# Side-chain swaps in a minibinder against a NadS family protein

The target was a NadS family protein from *Salmonella enterica*.

Target sequence: EPARVTRYELADVKAIRAQLNVSQSEMAKVLGTSLDTIKSWEPGRRNPTGLAAKVLATIQANPKFFQELAAH

Starting binder: SEEEELSEEEREELEKDLRNFLKIVRRLIKLAESGGMSKKEAIEIFKEFRDLLKENAGYSSDEIKREFKRVYKLLDKYIKKYEKQ

Predicted structure:
Amino acid sequence: EPARVTRYELADVKAIRAQLNVSQSEMAKVLGTSLDTIKSWEPGRRNPTGLAAKVLATIQANPKFFQELAAH
Amino acid sequence: SEEEELSEEEREELEKDLRNFLKIVRRLIKLAESGGMSKKEAIEIFKEFRDLLKENAGYSSDEIKREFKRVYKLLDKYIKKYEKQ
């Protein structure tokens, strides 16, 4: 196997987005990131690692914050 | 330390993820300041983010390191202001 990063837990951005019931574009808008970022996080080549993964896991555990971000 | 062997492209994607993490944390701080999170919930979460920023300070460009420090200070200020209330 080629070199790989195994130090951090990975976030499954597609699963999180499905739980939130939003499009990639809506997720990007609400989080204040770009559509390219969301798209880069969802392909099977790489999931977010490290700090991004932890923030996304926090939102997954607390979907009310996503709803509040969307309202503001 | 030797944490990982990444191609230049993979390294660029990691740094992009770090910048986006910082953007999201800033939005969450603003949400907490506007009353969209309880003080107790915000403190618990922001302590975790503060620790993560400290753990990852060694891998980033100078630009990202400056942003880490800035966001760390915002998190720390919020925690200290409300932890004793």
């Amino acid at each position: 196997e080629p070199a790989r990063v195994t130090r951090y837990e990975l976030a499954d951005v597609k699963a999180i987005r499905a739980q939130l019931n939003v499009s990639q574009s809506e997720m990007a808008k609400v989080l204040g990131t770009s559509l390219d970022t969301i798209k880069s996080w969802e392909p099977g080549r790489r999931n977010p690692t490290g700090l991004a993964a932890k923030v996304l896991a926090t939102i997954q555990a607390n979907p009310k914050f996503f709803q509040e971000l969307a309202a503001h | 330390s030797e944490e990982e062997e990444l191609s230049e492209e993979e390294r660029e994607e990691l740094e992009k993820d770090l910048r986006n993490f910082l953007k999201i944390v800033r939005r969450l701080i603003k949400l907490a300041e506007s009353g969209g999170m309880s003080k107790k919930e915000a403190i618990e979460i922001f302590k975790e983010f503060r620790d993560l920023l400290k753990e990852n300070a060694g891998y980033s460009s100078d630009e990202i390191k400056r942003e880490f420090k800035r966001v760390y200070k915002l998190l720390d200020k919020y925690i200290k202001k409300y932890e004793k209330q």

All structures and outcomes below were computed, and none was tested experimentally.

## Glu4→Ile and Glu41→Arg

This variant was predicted to bind worse than the starting design and could not be placed reliably. Binder Glu4 had no stable contact, but Glu41 had formed a salt bridge with target Lys64, which arginine would probably repel.

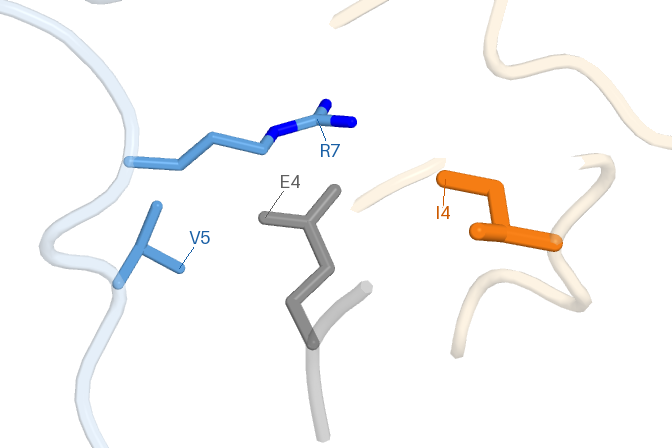
Glu4→Ile overlaid on the earlier pose near target Val5 and Arg7, with the old side chain gray, the new orange and target residues blue. Only one of the repeated predictions is pictured each time, with dashes for its possible hydrogen bonds; the description keeps to bonds found in a majority of the models.

## Lys16→Ala and Leu31→Lys

Predicted binding was again worse, with no dependable pose. Binder Lys16 had only grazed the target, whereas binder Leu31 had rested against target Phe65, Glu68 and Leu69. Lysine's charge may suit that largely nonpolar patch poorly.

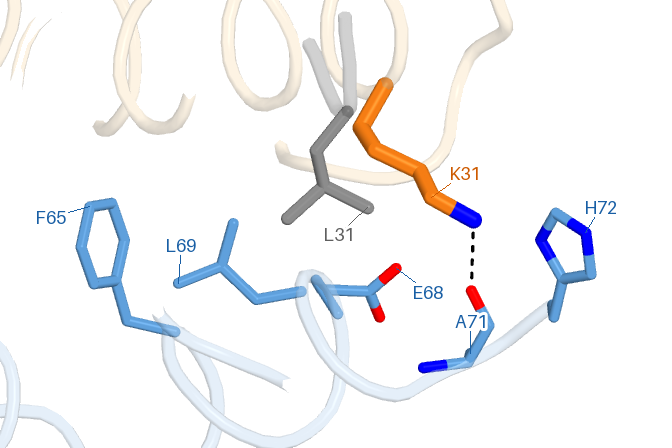
Leu31→Lys near target Phe65, Glu68 and Leu69.

## Leu6→Met and Leu28→Lys

These swaps made modelled binding far worse and left the pose uncertain. Binder Leu6 had no lasting contact, and Leu28 only brushed target Phe65 and Leu69. Even there, a charge beside hydrophobic side chains could be costly.

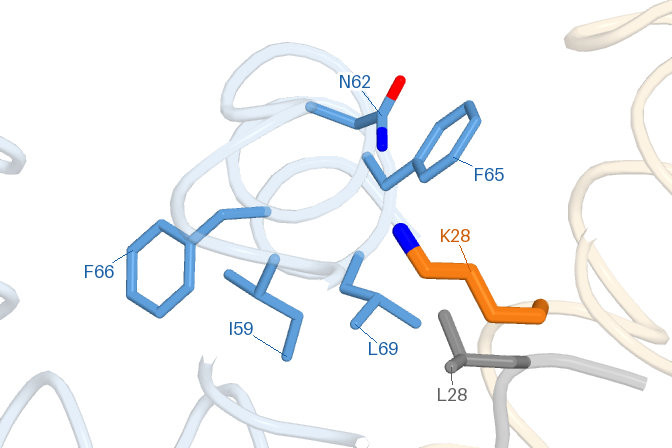
Leu28→Lys overlaid on the earlier pose near target Phe65 and Leu69.

## Leu6→Phe and Ile24→Leu

The pair was predicted to bind worse, and no reliable pose emerged. Binder Ile24 had nestled against target Leu31, Thr33 and Val55. Leucine branches differently and may have fitted less well, though the loop swap could also have contributed.

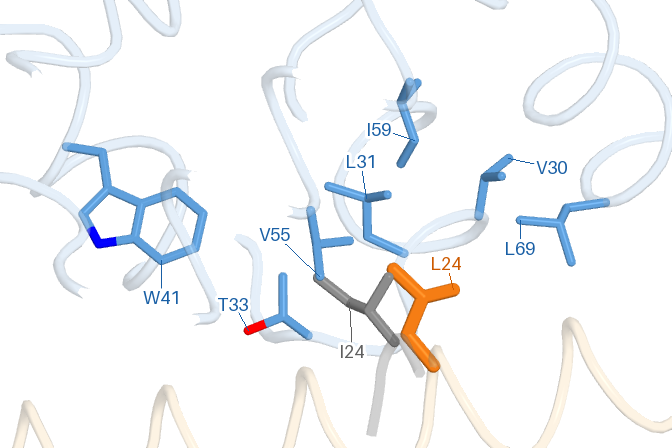
Ile24→Leu near target Leu31, Thr33 and Val55.

## Glu55→Gln and Asn56→Glu

Predicted to bind far better, this variant replaced the starting design as the incumbent. Binder position 55 made no stable contact in either form. Asn56 had leaned on target Leu51, while Glu56 only skimmed target Thr6, Gly50 and Leu51, so local contacts did not explain the gain.

The binder also shifted. Its Asp17 switched hydrogen-bond partners from target Trp41 to Thr33, and its Asn20 bonded to the backbone of target Gly32. This new seating may have helped.

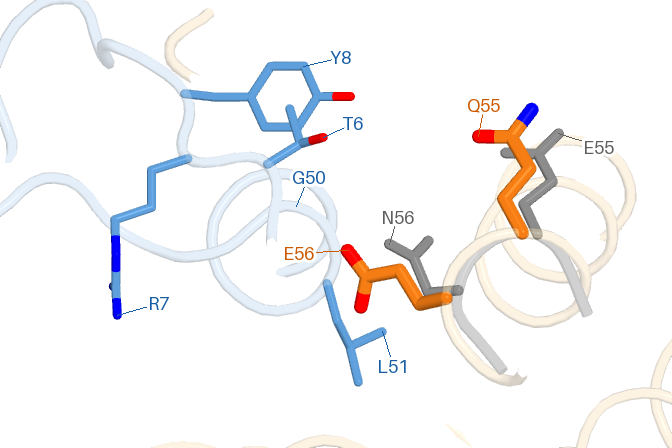
Asn56→Glu and Glu55→Gln with target Thr6, Gly50 and Leu51.

## Leu14→Tyr, Ile24→Leu, Glu48→Leu and Leu52→His

Computed binding was far worse than the incumbent's. Binder Tyr14 lost contact with target Val5 and Thr49, Leu24 lost target Leu31, and uncharged Leu48 gave up a salt bridge to target Lys54. A new hydrogen bond from binder His52 to the backbone of target Gly50 apparently could not compensate.

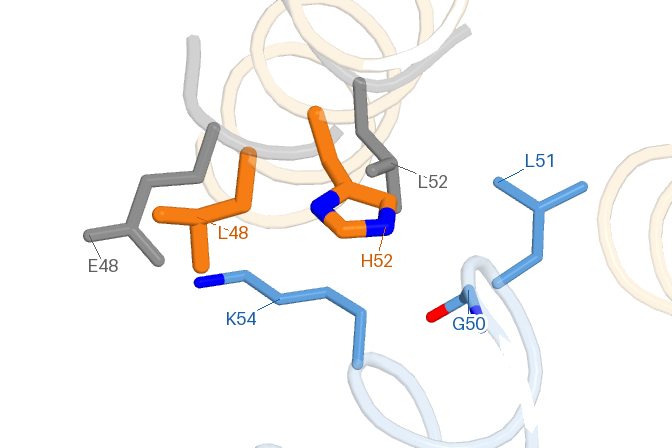
Leu52→His and Glu48→Leu with target Gly50, Leu51 and Lys54.

## Glu4→Gln, Glu5→Gln, Phe49→Glu and Leu53→Ile

This set was predicted to bind far worse and yielded no trustworthy pose. Binder Phe49 had covered target Leu51, Lys54 and Val55, where glutamate would risk burying a charge. Neutralizing binder Glu4 also ruled out its salt bridge with target Arg7.

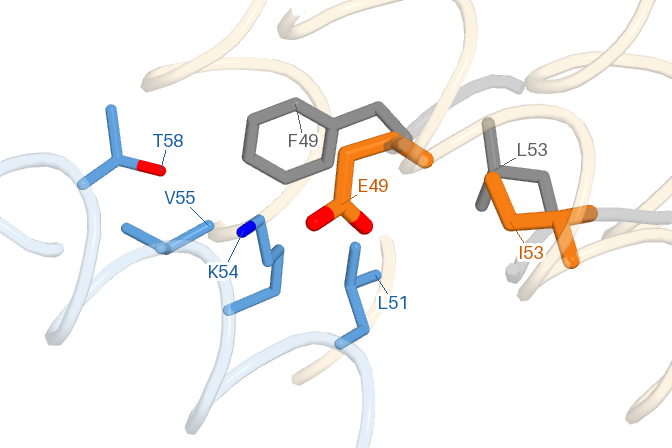
Phe49→Glu and Leu53→Ile overlaid on the earlier pose near target Leu51, Lys54 and Val55.

## Arg11→Leu, Met37→Leu, Tyr59→Lys and Glu63→Lys

Together these swaps gave far worse predicted binding. The binder moved, its position 37 parting from target Phe65 and position 59 from target Arg4, which lysine might repel. Binder Phe21 also left target Leu31 and Trp41, suggesting a broader loss of packing.

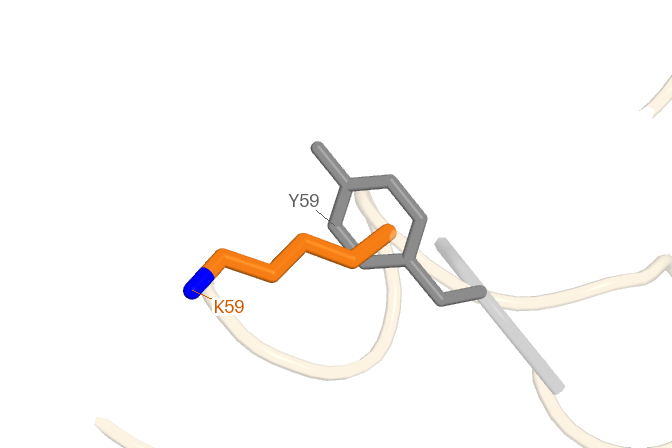
Tyr59→Lys, with the old binder overlaid on the new pose.

## Glu48→Leu and Leu53→Tyr

The variant was modelled as binding far worse. Neither new side chain held a contact, so the salt bridge to target Lys54 and a light touch on target Leu51 disappeared. This second setback with Leu48 suggested that the charge pair mattered, although that swap was never isolated.

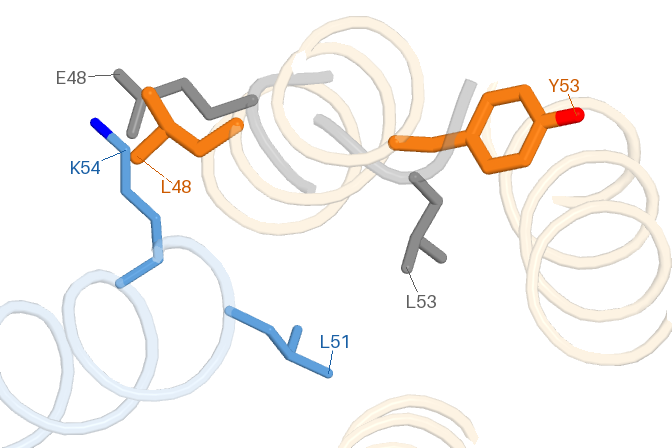
Glu48→Leu and Leu53→Tyr with target Leu51 and Lys54.

## Ile24→Val and Ala32→Ser

Predicted binding was better, and both swaps were carried forward. The smaller binder Val24 kept target Leu31 and Val55 but released Leu69, while binder position 32 still made no lasting contact. Binder Arg27 regained a hydrogen bond to the backbone of target Val30, perhaps because valine let the helix settle differently.

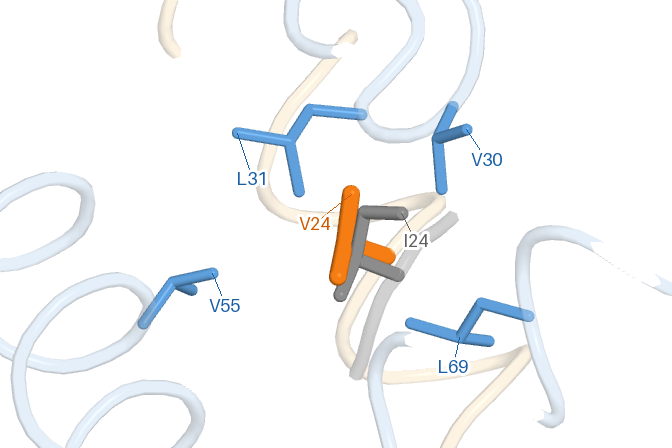
Ile24→Val near target Val30, Leu31, Val55 and Leu69.

## Glu2→Ile, Glu4→Asp, Leu18→Gln and Leu52→Val

This variant was predicted to bind better and became the incumbent. Binder positions 2 and 4 held no stable contacts, and Gln18 traded packing against target Thr49 for a glancing touch on Leu51. Binder Val52 still met target Gly50, Leu51 and Lys54, with less bulk.

Elsewhere, binder Asp17 exchanged its hydrogen bond for a salt bridge with target Arg46, and binder Val25 and Leu28 reached target Leu51 and Phe65, respectively. These gains may explain the result, but no single swap could be credited.

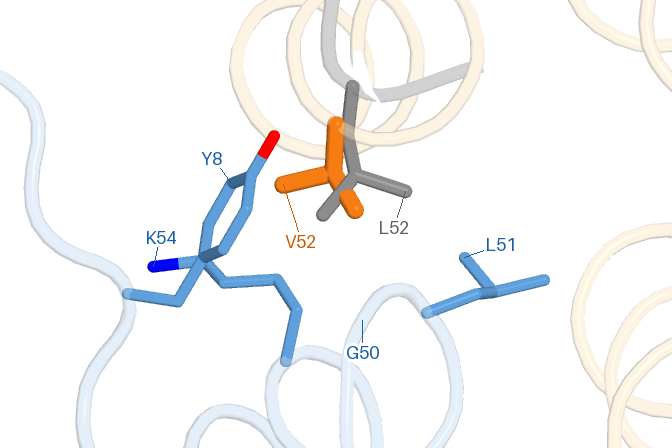
Leu52→Val near target Gly50, Leu51 and Lys54.

## Met37→Ile, Glu41→Gln, Phe49→Trp and Glu56→His

Far worse binding was predicted for this combination. Binder Ile37 retained target Phe65, and binder Gln41 and Trp49 formed hydrogen bonds with target Asn62 and Thr58, respectively. Those bonds seemingly did not offset losing Glu41's salt bridge to target Lys64 and Glu56's hydrogen bond to the backbone of target Leu51.

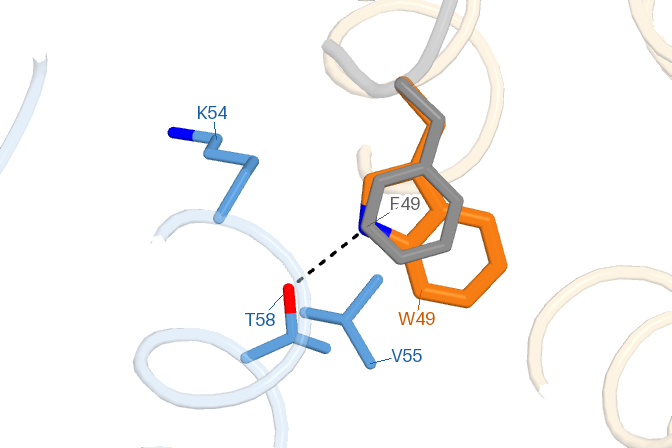
Phe49→Trp near target Lys54, Val55 and Thr58.

## Phe21→Leu and Val24→Ala

Shrinking both side chains made computed binding worse. Binder Leu21 kept target Leu51, Ala52 and Val55 but missed Trp41 and Leu56, which the aromatic ring had reached. As the pose shifted, binder Ala24 exchanged target Leu31 and Val55 for Leu69. The hydrophobic center was probably underfilled.

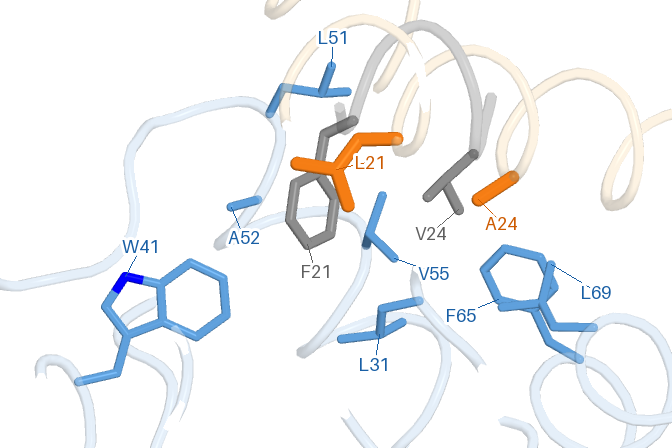
Phe21→Leu and Val24→Ala with target Leu31, Trp41, Leu51 and Val55.

## Asp17→Gly and Leu31→Tyr

These swaps led to worse predicted binding. Binder Tyr31 preserved contact with target Phe65 and Glu68, but the binder moved, and its positions 13 and 17 both lost salt bridges with target Arg46. Flexible glycine may also have weakened the helix.

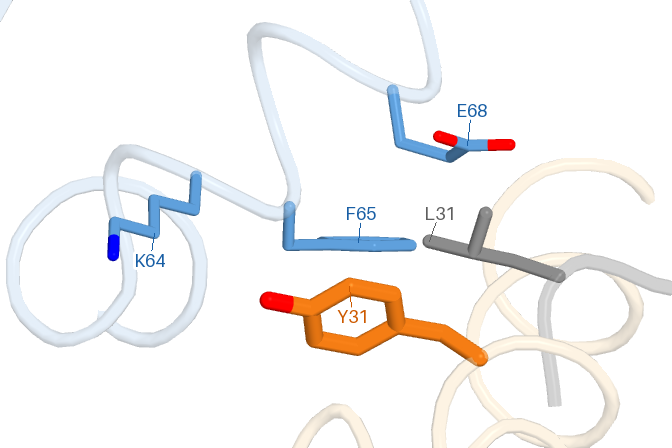
Leu31→Tyr near target Lys64, Phe65 and Glu68.

## Lys16→Ala and Leu28→Pro

The variant was expected to bind far worse. Binder Ala16 could not keep lysine's hydrogen bond to target Ser34, and binder Pro28 retained target Phe65 but lost Leu69. Proline lacks a backbone amide hydrogen and plausibly distorted the first helix.

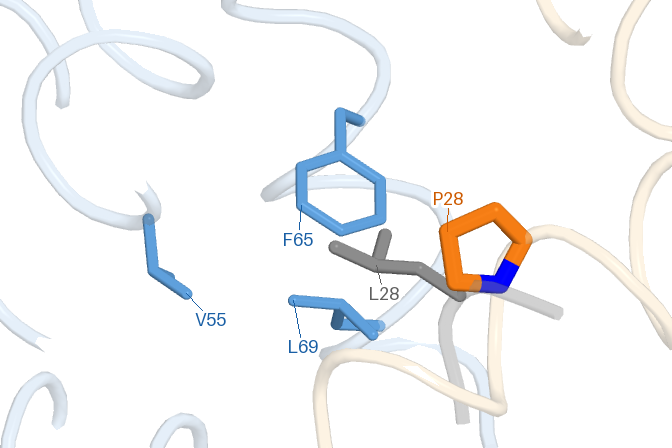
Leu28→Pro near target Val55, Phe65 and Leu69.

## Glu13→Arg and Val52→Phe

Modelled binding was worse with this pair. Binder Arg13 replaced a salt bridge to target Arg46 with a close approach of like charges. Binder Phe52 reached target Tyr8 but left Lys54, and its bulk may explain why binder Glu56 lost its hold on target Gly50 and Leu51.

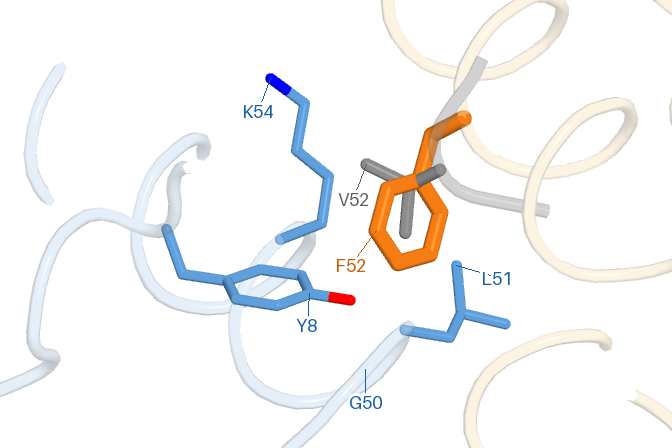
Val52→Phe near target Tyr8, Gly50, Leu51 and Lys54.

## Leu14→Phe, Phe21→Leu, Leu31→Ala and Glu48→Asn

This variant was predicted to bind far worse. Binder Phe14 made no stable contact, Leu21 again missed target Trp41 and Leu56, and binder Ala31 lost target Phe65. Binder Asn48 touched target Lys54 without a charge pair, and both salt bridges to target Arg46 vanished. Lost packing and lost attraction probably both contributed.

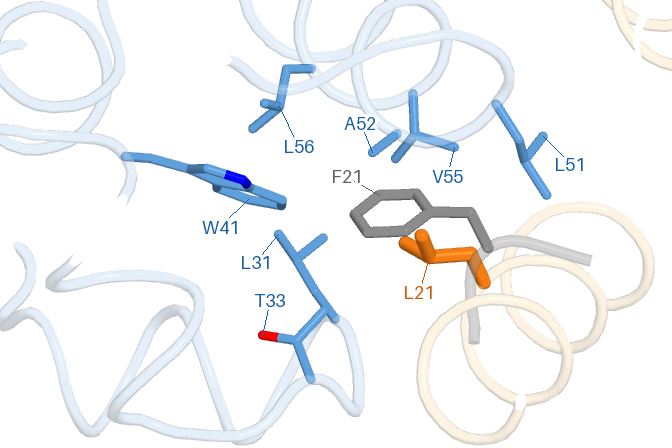
Phe21→Leu near target Trp41, Leu51, Val55 and Leu56.

## The final design

The best design combined Glu2→Ile, Glu4→Asp, Leu18→Gln, Ile24→Val, Ala32→Ser, Leu52→Val, Glu55→Gln and Asn56→Glu. It was predicted to bind far better than the start, with a confidently modelled interface.

Final binder: SIEDELSEEEREELEKDQRNFLKVVRRLIKLSESGGMSKKEAIEIFKEFRDVLKQEAGYSSDEIKREFKRVYKLLDKYIKKYEKQ

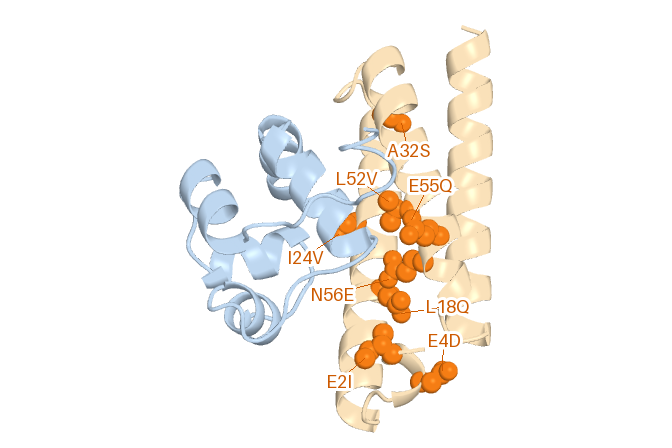
The final complex, with the target pale blue, the binder pale orange and side chains that differ from the start as orange spheres.

## What the predictions favored

The predictions favored a hydrophobic center, with aromatic binder Phe21 and Phe49 and compact Val24 and Val52 covering the surface around target Leu51 and Val55. Nonpolar binder Leu28, Leu31, Met37 and Ile45 gathered around target Phe65.

Acidic side chains suited the rim. Binder Glu13 and Asp17 paired with target Arg46, Glu41 with target Lys64, and Glu48 with target Lys54, while Glu56 bonded to the backbone of target Leu51.

Because swaps always came in groups, rules for single positions remained inferences. The predictions argued against removing or reversing those negative charges, placing charges at binder positions 28, 31 or 49, shrinking Phe21, putting a bulky ring at position 52, and introducing glycine or proline into the first helix.